Engineer: The target is N-(5'-phosphoribosyl)anthranilate isomerase from Planctomycetota: MIRVKICGITTVEDARMASEAGADALGFNFYQQSPRSVSVEMAVQIAHAIPADVVRVGVFVNETVQSIRRVVEQVGLDQVQLHGDEPPEFLANFVDVSLIRAFRCRDEGWGPVQSYLEQCTKQNVTPAAVLLDAYSANSYGGTGHRLDWHMVADRERSIGDMPTLLAGGLNPDNVGDAITIARPTGVDVASGVETEPGIKSKELVTRFVNASRRAFENPQ

The starting nanobody, numbered sequentially, is: QVQLQESGGGLVQPGGSLRLSCAASGFTFSLYYMGWFRQAPGKEREFVAASNLVDGSTNYADSVKGRFTISTDNAKNTVYLQMNSLNSGDTAVYYCAAAVIREIKGGVPVFKSYWGQGTQVTVSS

Modelled complex:
């Protein structure tokens, strides 16, 4: 069961620590341009070092089917997160793998996500979940690219009962409120629990997991 | 513990037909998908066809649409692949795959996939 995902894991020590803190899933970023990228060799070592019941999620951006499949097999990934522009028909290549389709959200509302999922349904290629990433690569005036947590709470009208991971800008101080307001299926964090890109803080990870579990167990 | 038993492969002439079957056993969770992949010599494994065992929907690779038909017998947890109008491009080892849902209580679903040993299909040129 995934409620809490820690993404951008790059070391065995951080993977063990996040697992011990109670993370349900760990994310390995295979996009080489990411400051949180990890080599396939390192991801194999990490996967061997963590409990079998911790979900291994590989993150890919516009990779080929063949490349993704090699990494899935080599690392032993349980889930694939497609974080690029992969069209609905691409998902058919992975019906045997649990897929997260990630969207970099902007001020466009639900239209693009809803249209994408409608095409998935028409093609019989429904992802296991969507991830809503509040991307803000150069914030202009504060909230231009922030995800509205109230919009996420109202998602049923647009995407039905699709399992939804909330991501982007989460940290130990805000994740409790994010869960309470947005009522997501689960949460995802990368930079909000780091001391520097790709290096996790035990304190921040522990606080994040505890705050998340508390909020999920005591819904309002 | 999960076991997949494939049968029905063999040698066939171009234009001919074969029917593959695959039975799944030994699972304690719900089956979500069963399907077929294939691997030709020197090539990567590729998707052929799948059936969603929850809603009955099907998916096919473009290269087999209209020639191959996937069907299921849910009482026996068995999937079949009827392969018609076979050509030399269909020569491969065909692998059965099953995706089993791990139990989920209010979280994001995760699948575990299991693979058969493979069955050889050879279309003589």
């Amino acid at each position: 069961m995934i409620r809490v995902k820690i993404c951008g894991i790059t070391t065995v020590e951080d993977a063990r620590m996040a697992s011990e803190a109670g993370a349900d899933a760990l994310g390995f970023n295979f996009y080489q341009q990411s400051p949180r990228s990890v080599s396939v060799e390192m991801a194999v070592q990490i996967a061997h070092a963590i409990p079998a019941d911790v979900v291994r999620v590989g993150v890919f951006v516009n990779e080929t089917v063949q490349s993704i499949r090699r990494v899935v097999e080599q690392v032993g990934l349980d889930q694939v997160q497609l974080h690029g522009d992969e069209p609905p028909e691409f998902l058919a290549n992975f019906v045997d793998v649990s897929l997260i389709r990630a969207f970099r959200c902007r001020d466009e509302g639900w239209g693009p996500v809803q249209s994408y999922l409608e095409q998935c349904t028409k093609q019989n290629v429904t992802p296991a979940a969507v991830l809503l990433d509040a991307y803000s690569a150069n914030s202009y005036g504060g909230t231009g690219h922030r995800l509205d947590w109230h919009m996420v709470a109202d998602r049923e009208r647009s995407i039905g009962d699709m399992p939804t991971l909330l991501a982007g800008g989460l940290n130990p101080d805000n994740v409790g409120d994010a869960i309470t307001i947005a009522r997501p299926t689960g949460v995802d964090v990368a930079s909000g629990v780091e001391t520097e890109p790709g290096i996790k803080s035990k304190e921040l990870v522990t606080r994040f997991v505890n705050a998340s579990r508390r909020a999920f167990e005591n819904p309002q | 513990q999960v076991q997949l038993q494939e049968s029905g492969g063999g040698l066939v002439q171009p234009g001919g037909s074969l029917r593959l079957s695959c039975a799944a056993s030994g699972f304690t969770f719900s089956l979500y998908y069963m399907g077929w992949f294939r691997q030709a010599p020197g090539k990567e494994r590729e998707f052929v066809a799948a059936s969603n065992l929850v809603d009955g929907s099907t998916n096919y690779a473009d290269s087999v649409k209209g020639r191959f038909t996937i069907s299921t017998d849910n009482a026996k947890n068995t999937v079949y692949l009827q392969m018609n109008s076979l050509n030399s491009g269909d020569t491969a080892v065909y692998y059965c795959a099953a995706a089993v849902i791990r139990e989920i209580k209010g979280g994001v679903p995760v699948f575990k996939s299991y693979w058969g040993q493979g069955t050889q299909v050879t279309v003589s040129s």

Analyst: All structures and binding outcomes here are computed predictions, and none has been measured.

Engineer: The first mutant changes serine 57 to lysine in CDR2 and alanine 99 to valine in CDR3. What happens?

Analyst: Computed binding goes up, making this the parent sequence. Lys57 keeps serine's contact with target Asn124, while Val99 rests against target Asp96, which alanine only grazed. Binder Val108 loses target Thr185. The larger valine may fill a gap, though neither substitution is tested alone.

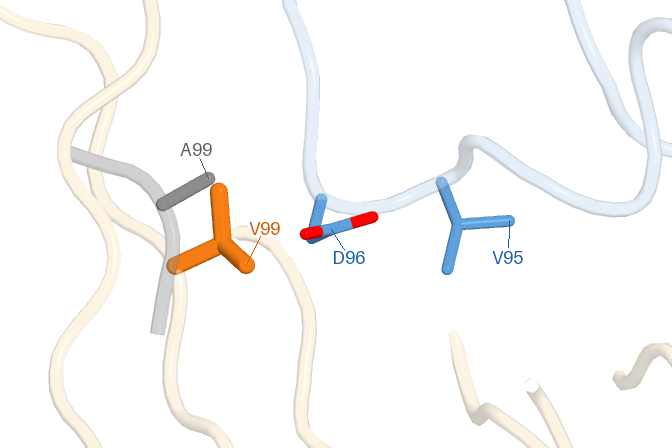
Alanine 99 to valine near target Val95 and Asp96, with the old side chain gray, the new one orange and target residues blue. Each close-up shows one of several predicted models, with close polar atoms joined by dashes; the text counts only contacts that most of the models share.

Engineer: What about tyrosine 33 to glutamate in CDR1, with serine 113 to tyrosine in CDR3?

Analyst: Computed binding drops sharply, and no reliable complex emerges. In the parent, Tyr33 lies against target Val95 and Ser113 hydrogen-bonds to the backbone of target Asp96. A negative charge may suit that neighborhood poorly, but either substitution could be responsible.

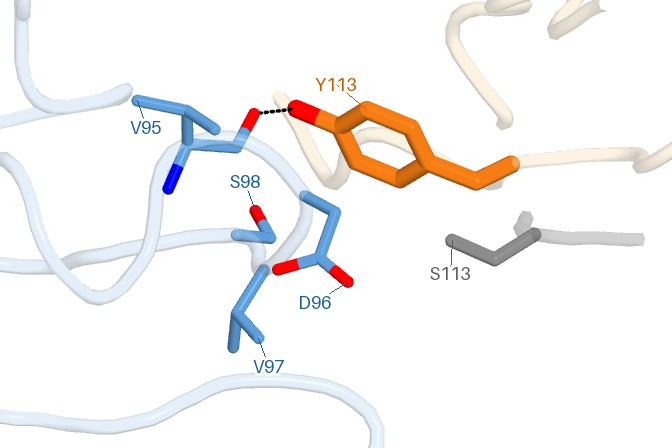
Serine 113 to tyrosine beside target residues Val95 to Ser98.

Engineer: Next come asparagine 59 to aspartate in CDR2, plus isoleucine 104 to leucine and phenylalanine 111 to isoleucine in CDR3.

Analyst: Computed binding falls steeply, leaving the pose uncertain. Asn59 hydrogen-bonded to the backbone of target Gln123, Ile104 brushed target Val55, and Phe111 covered target Val97 and Ser98. Aspartate lacks asparagine's donor group and isoleucine lacks the flat ring, so both are plausible causes.

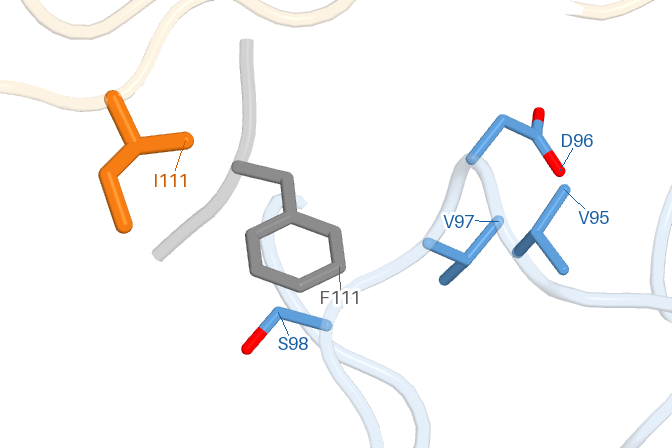
Phenylalanine 111 to isoleucine, overlaid on the parent pose near target Val97 and Ser98.

Engineer: And lysine 57 to leucine, with arginine 102 to histidine in CDR3?

Analyst: Computed binding goes far down, with no dependable placement. Lys57 touched target Asn124, and Arg102 formed a salt bridge with target Asp78. Histidine, shorter and mostly neutral, probably cannot replace that pairing, though leucine may also contribute.

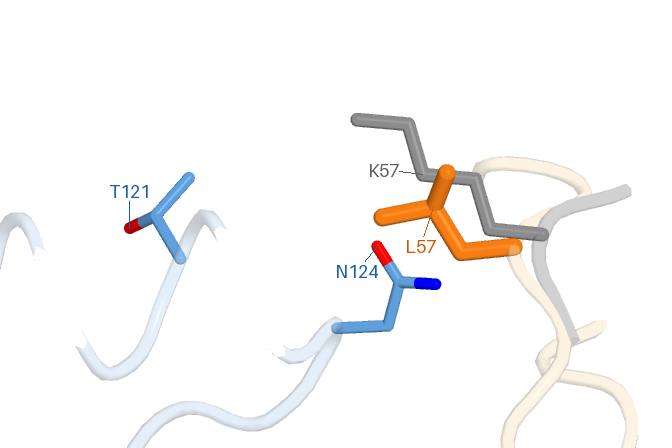
Lysine 57 to leucine, overlaid on the parent pose near target Thr121 and Asn124.

Engineer: Within CDR3, how about glycine 106 to serine and glycine 107 to methionine?

Analyst: Computed binding holds about level, so the parent sequence stays. Both glycines skimmed the target's N-terminus. Ser106 makes no lasting contact, Met107 settles against target Met1, and binder Tyr33 loses target Val95. The loop seems to tolerate these side chains without net benefit.

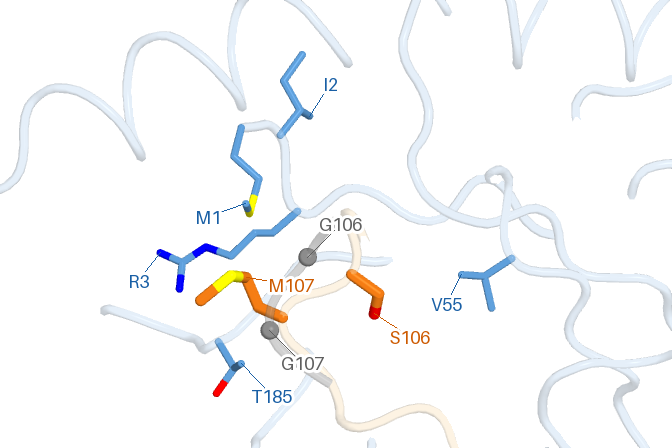
Glycine 106 to serine and glycine 107 to methionine near target Met1, Ile2 and Arg3.

Engineer: The same loop now takes lysine 105 to tryptophan, glycine 107 to valine and valine 110 to lysine.

Analyst: There is a large fall in computed binding, and no convincing pose. Lys105 had a salt bridge to target Asp53, Gly107 was peripheral, and Val110 nestled against target Val55, Asp78 and Gln79. Removing an ion pair and putting a long charged chain in valine's place could each be costly.

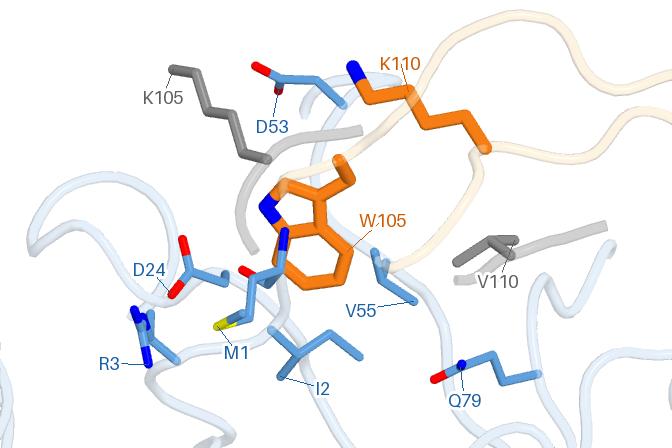
Lysine 105 to tryptophan and valine 110 to lysine, overlaid on the parent pose near target Asp53, Val55 and Gln79.

Engineer: What does serine 113 to tyrosine do alone?

Analyst: It sends computed binding far down, and the model cannot place the nanobody confidently. Serine's small hydroxyl side chain sat at target Asp96, bonding to its backbone. I infer that this parent's arrangement has little room for a ring there. The substitution could by itself account for the earlier drop alongside Glu33.

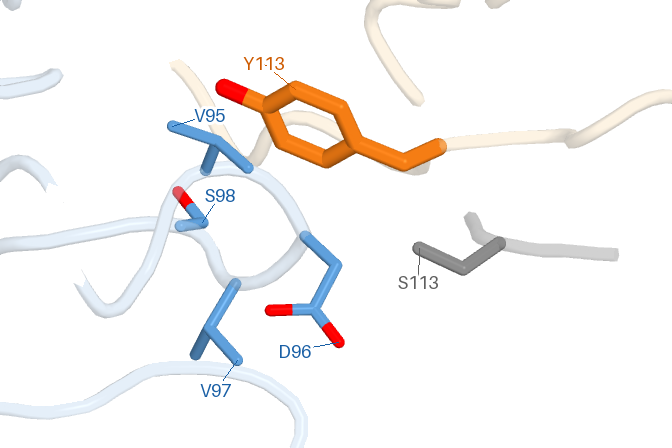
Serine 113 to tyrosine near target Asp96 and Val97.

Engineer: Then tyrosine 33 to serine with phenylalanine 111 to leucine?

Analyst: Computed binding goes down. Ser33 hardly reaches target Val95, and Leu111 keeps target Ser98 but loses Val97. Binder Ser113 gains contact with target Asp96, yet the two smaller side chains apparently leave this stretch less well covered.

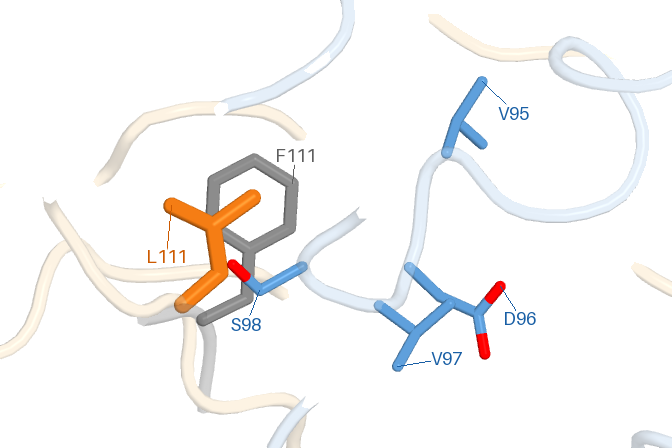
Phenylalanine 111 to leucine beside target Val97 and Ser98.

Engineer: And tyrosine 33 to tryptophan by itself?

Analyst: Down goes computed binding again. Where tyrosine lay against target Val95, tryptophan only grazes Val95 and Asn124, and binder Arg102 loses its salt bridge to target Asp78. The larger ring may disturb the fit beyond its own site.

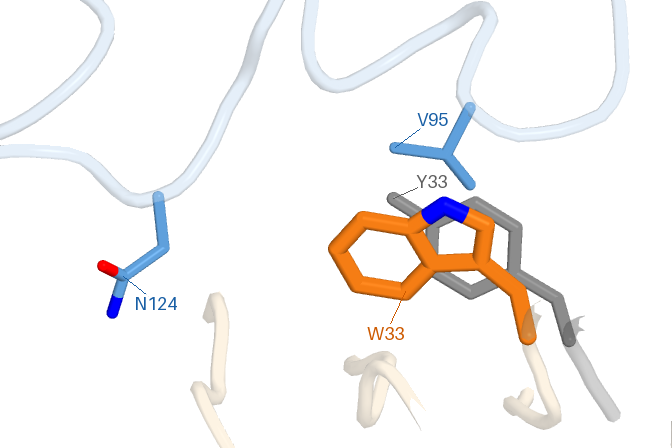
Tyrosine 33 to tryptophan near target Val95 and Asn124.

Engineer: How does the mutant with valine 110 to threonine and phenylalanine 111 to glycine fare?

Analyst: Computed binding plunges, and the pose is unresolved. These neighbors covered target Val55, Asp78, Gln79, Val97 and Ser98. Threonine swaps a methyl for a hydroxyl, while glycine removes the ring and loosens the backbone, probably weakening a nonpolar anchor.

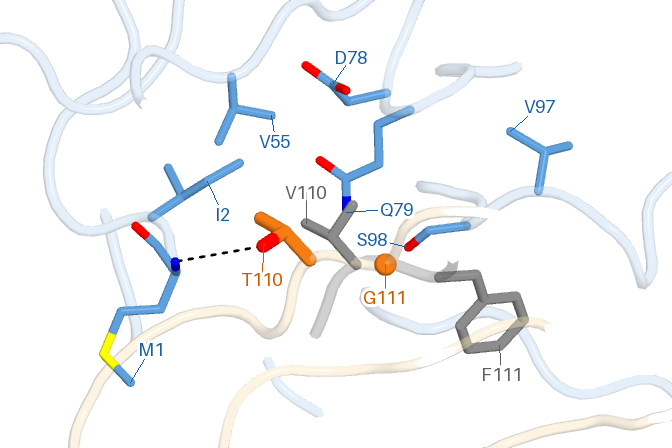
Valine 110 to threonine and phenylalanine 111 to glycine near target Val55, Gln79, Val97 and Ser98.

Engineer: What about isoleucine 104 to lysine?

Analyst: Computed binding rises, and this becomes the parent sequence. Isoleucine brushed target Val55, whereas lysine brushes target Met1, and binder Val108 regains target Thr185. Lysine may suit a partly exposed position, but such light contacts do not really explain the gain.

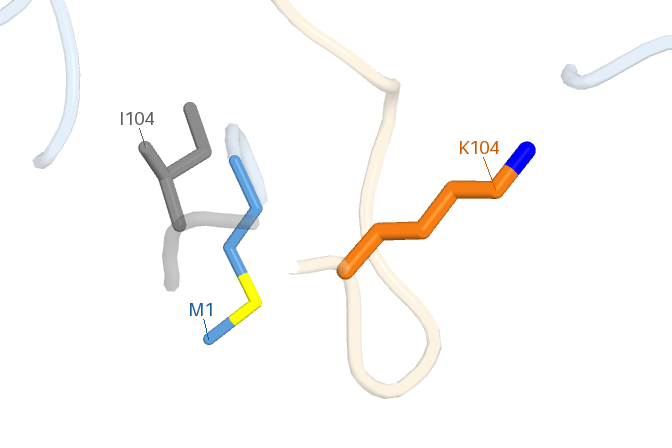
Isoleucine 104 to lysine near target Met1, with the old binder overlaid on the new pose.

Engineer: Next is lysine 105 to arginine with valine 110 to aspartate.

Analyst: Computed binding goes down heavily, without a trustworthy pose. In this parent, Lys105 only skims target Met1 and Arg3, while Val110 sits against target Met1, Ile2 and Val55. Arginine preserves the charge, so aspartate among those nonpolar side chains is the likelier cause.

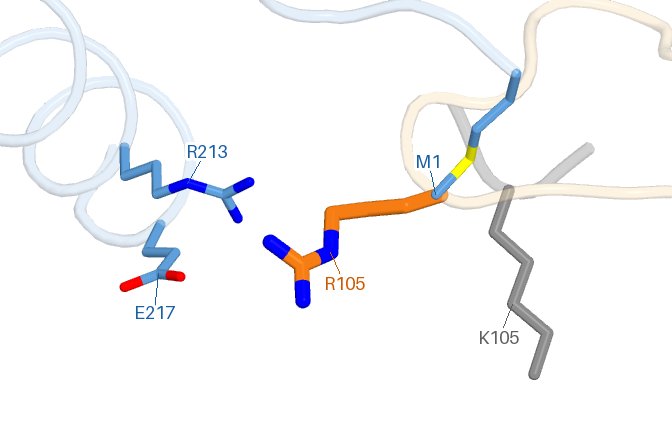
Lysine 105 to arginine, overlaid on the parent pose, with target Met1, Arg213 and Glu217.

Engineer: And asparagine 59 to tyrosine with valine 110 to arginine?

Analyst: Another steep drop in computed binding follows, again with uncertain placement. Tyrosine removes the amide that bonded to the backbone of target Gln123, and arginine brings bulk and charge to valine's hydrophobic patch. Every replacement of Val110 so far accompanies a large fall, though always with other substitutions.

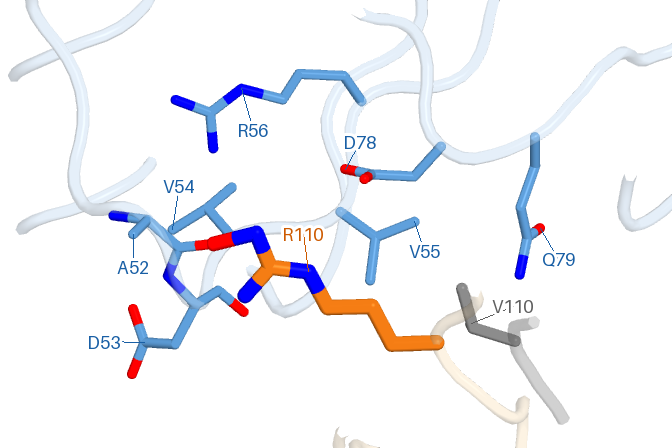
Valine 110 to arginine near target Val55, Asp78 and Gln79.

Engineer: What follows from valine 108 to alanine and phenylalanine 111 to serine, both in CDR3?

Analyst: Computed binding falls a long way, and the pose shifts. Val108 made a backbone hydrogen bond with target Ile2 and touched Ala129, Leu165 and Thr185, whereas alanine merely touches Ile2. Ser111 bonds to the backbone of target Asp96 and Ser98, and binder Lys104 gains target Ala52, Asp53 and Val55. However, binder Tyr33, Phe37 and Glu44 lose contacts, including Glu44's salt bridge to target Arg70. The new interactions seem unable to replace the lost hydrophobic bulk.

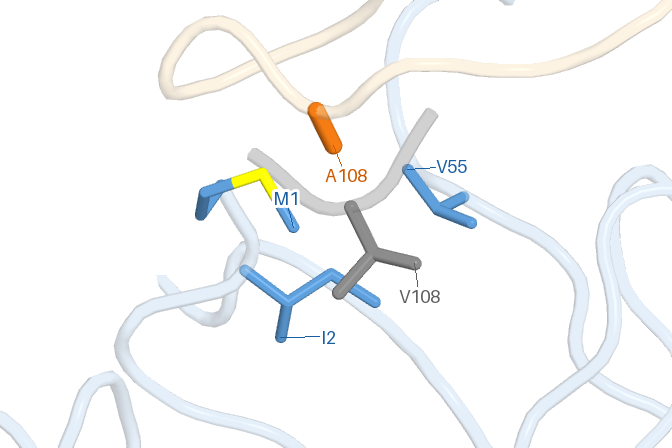
Valine 108 to alanine near target Met1, Ile2 and Val55, with the old binder overlaid on the new pose.

Engineer: How about isoleucine 101 to proline with valine 108 to tryptophan, in that same loop?

Analyst: Computed binding goes up, giving a new parent sequence. Position 101 has no stable target contact before or after. Trp108 keeps the backbone bond to target Ile2, hydrogen-bonds to Gln79, and fits among Ile2, Arg3, Lys5, Ala25, Ala129, Leu165 and Gly186. Nearby contacts rearrange, with binder Phe111 losing target Val97. Tryptophan probably fills a pocket that valine left partly empty, although proline could help by stiffening the loop.

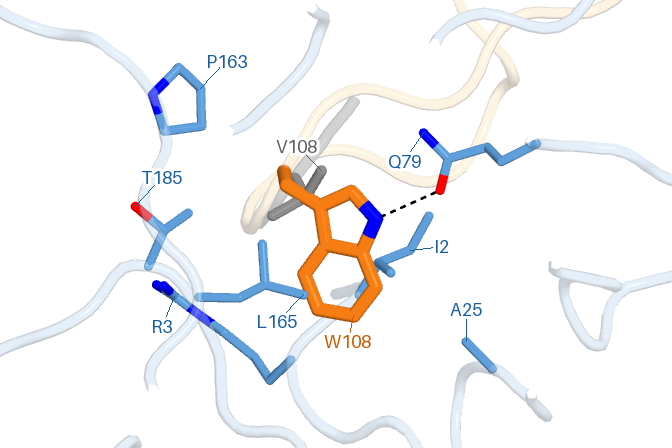
Valine 108 to tryptophan among target Ile2, Arg3, Ala25, Gln79 and Leu165.

Engineer: And tyrosine 33 to alanine, aspartate 55 to threonine in CDR2, and serine 113 to tyrosine?

Analyst: Computed binding climbs, and all three are kept. Tyr33 had only grazed target Thr126 in this parent, and Ala33 now meets target Asp96. Thr55 touches and hydrogen-bonds to target Asn124, where aspartate had no lasting contact. Tyr113 retains serine's bond to the Asp96 backbone and adds one to its side chain. Binder framework residue Phe37 moves from target Val95 and Asp96 to Glu73. Shrinking position 33 may make room for Tyr113, but the parent has also changed since that tyrosine was tried alone.

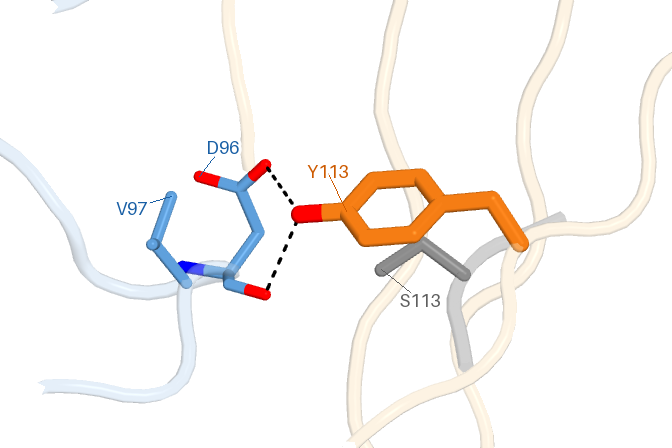
Serine 113 to tyrosine beside target Asp96 and Val97.

Engineer: Which design is best overall?

Analyst: That last mutant, with a confidently modelled interface and computed binding far above the start. It carries Ala33, Thr55, Lys57, Val99, Pro101, Lys104, Trp108 and Tyr113: QVQLQESGGGLVQPGGSLRLSCAASGFTFSLYAMGWFRQAPGKEREFVAASNLVTGKTNYADSVKGRFTISTDNAKNTVYLQMNSLNSGDTAVYYCAAVVPREKKGGWPVFKYYWGQGTQVTVSS

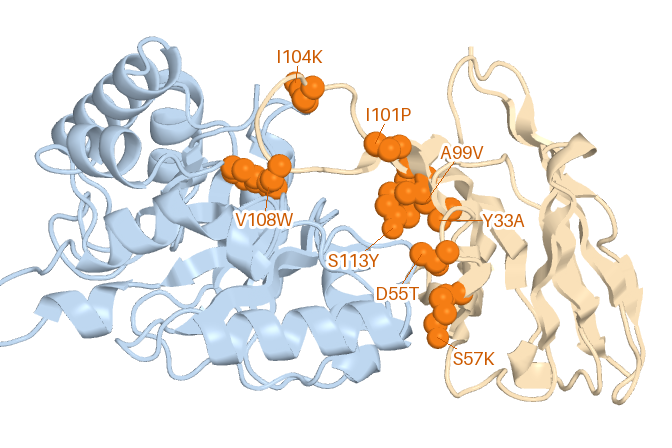
The final complex, with the target pale blue, the binder pale orange and side chains differing from the start as orange spheres.

Engineer: So what does this target want from a binder?

Analyst: The predictions favor a hydrophobic CDR3 anchor: tryptophan at 108 reaching target Leu165 and Gln79, Pro109 bonding through its backbone, a compact valine at 110 against target Ile2 and Val55, and phenylalanine at 111 over target Val97 and Ser98. Around target Asp96, they favor small Ala33 together with Tyr113. Polar CDR2 residues support this, with Asn52 and Asn59 bonding to the target backbone around Val95, and Thr55 and Lys57 meeting target Asn124. Framework Arg45 adds a salt bridge to target Glu73.

They disfavor tryptophan at 33 and Tyr113 introduced alone. On evidence from combined substitutions only, they also argue against polar or charged residues at 110, smaller side chains at 108 or 111, and replacing Asn59 or Arg102.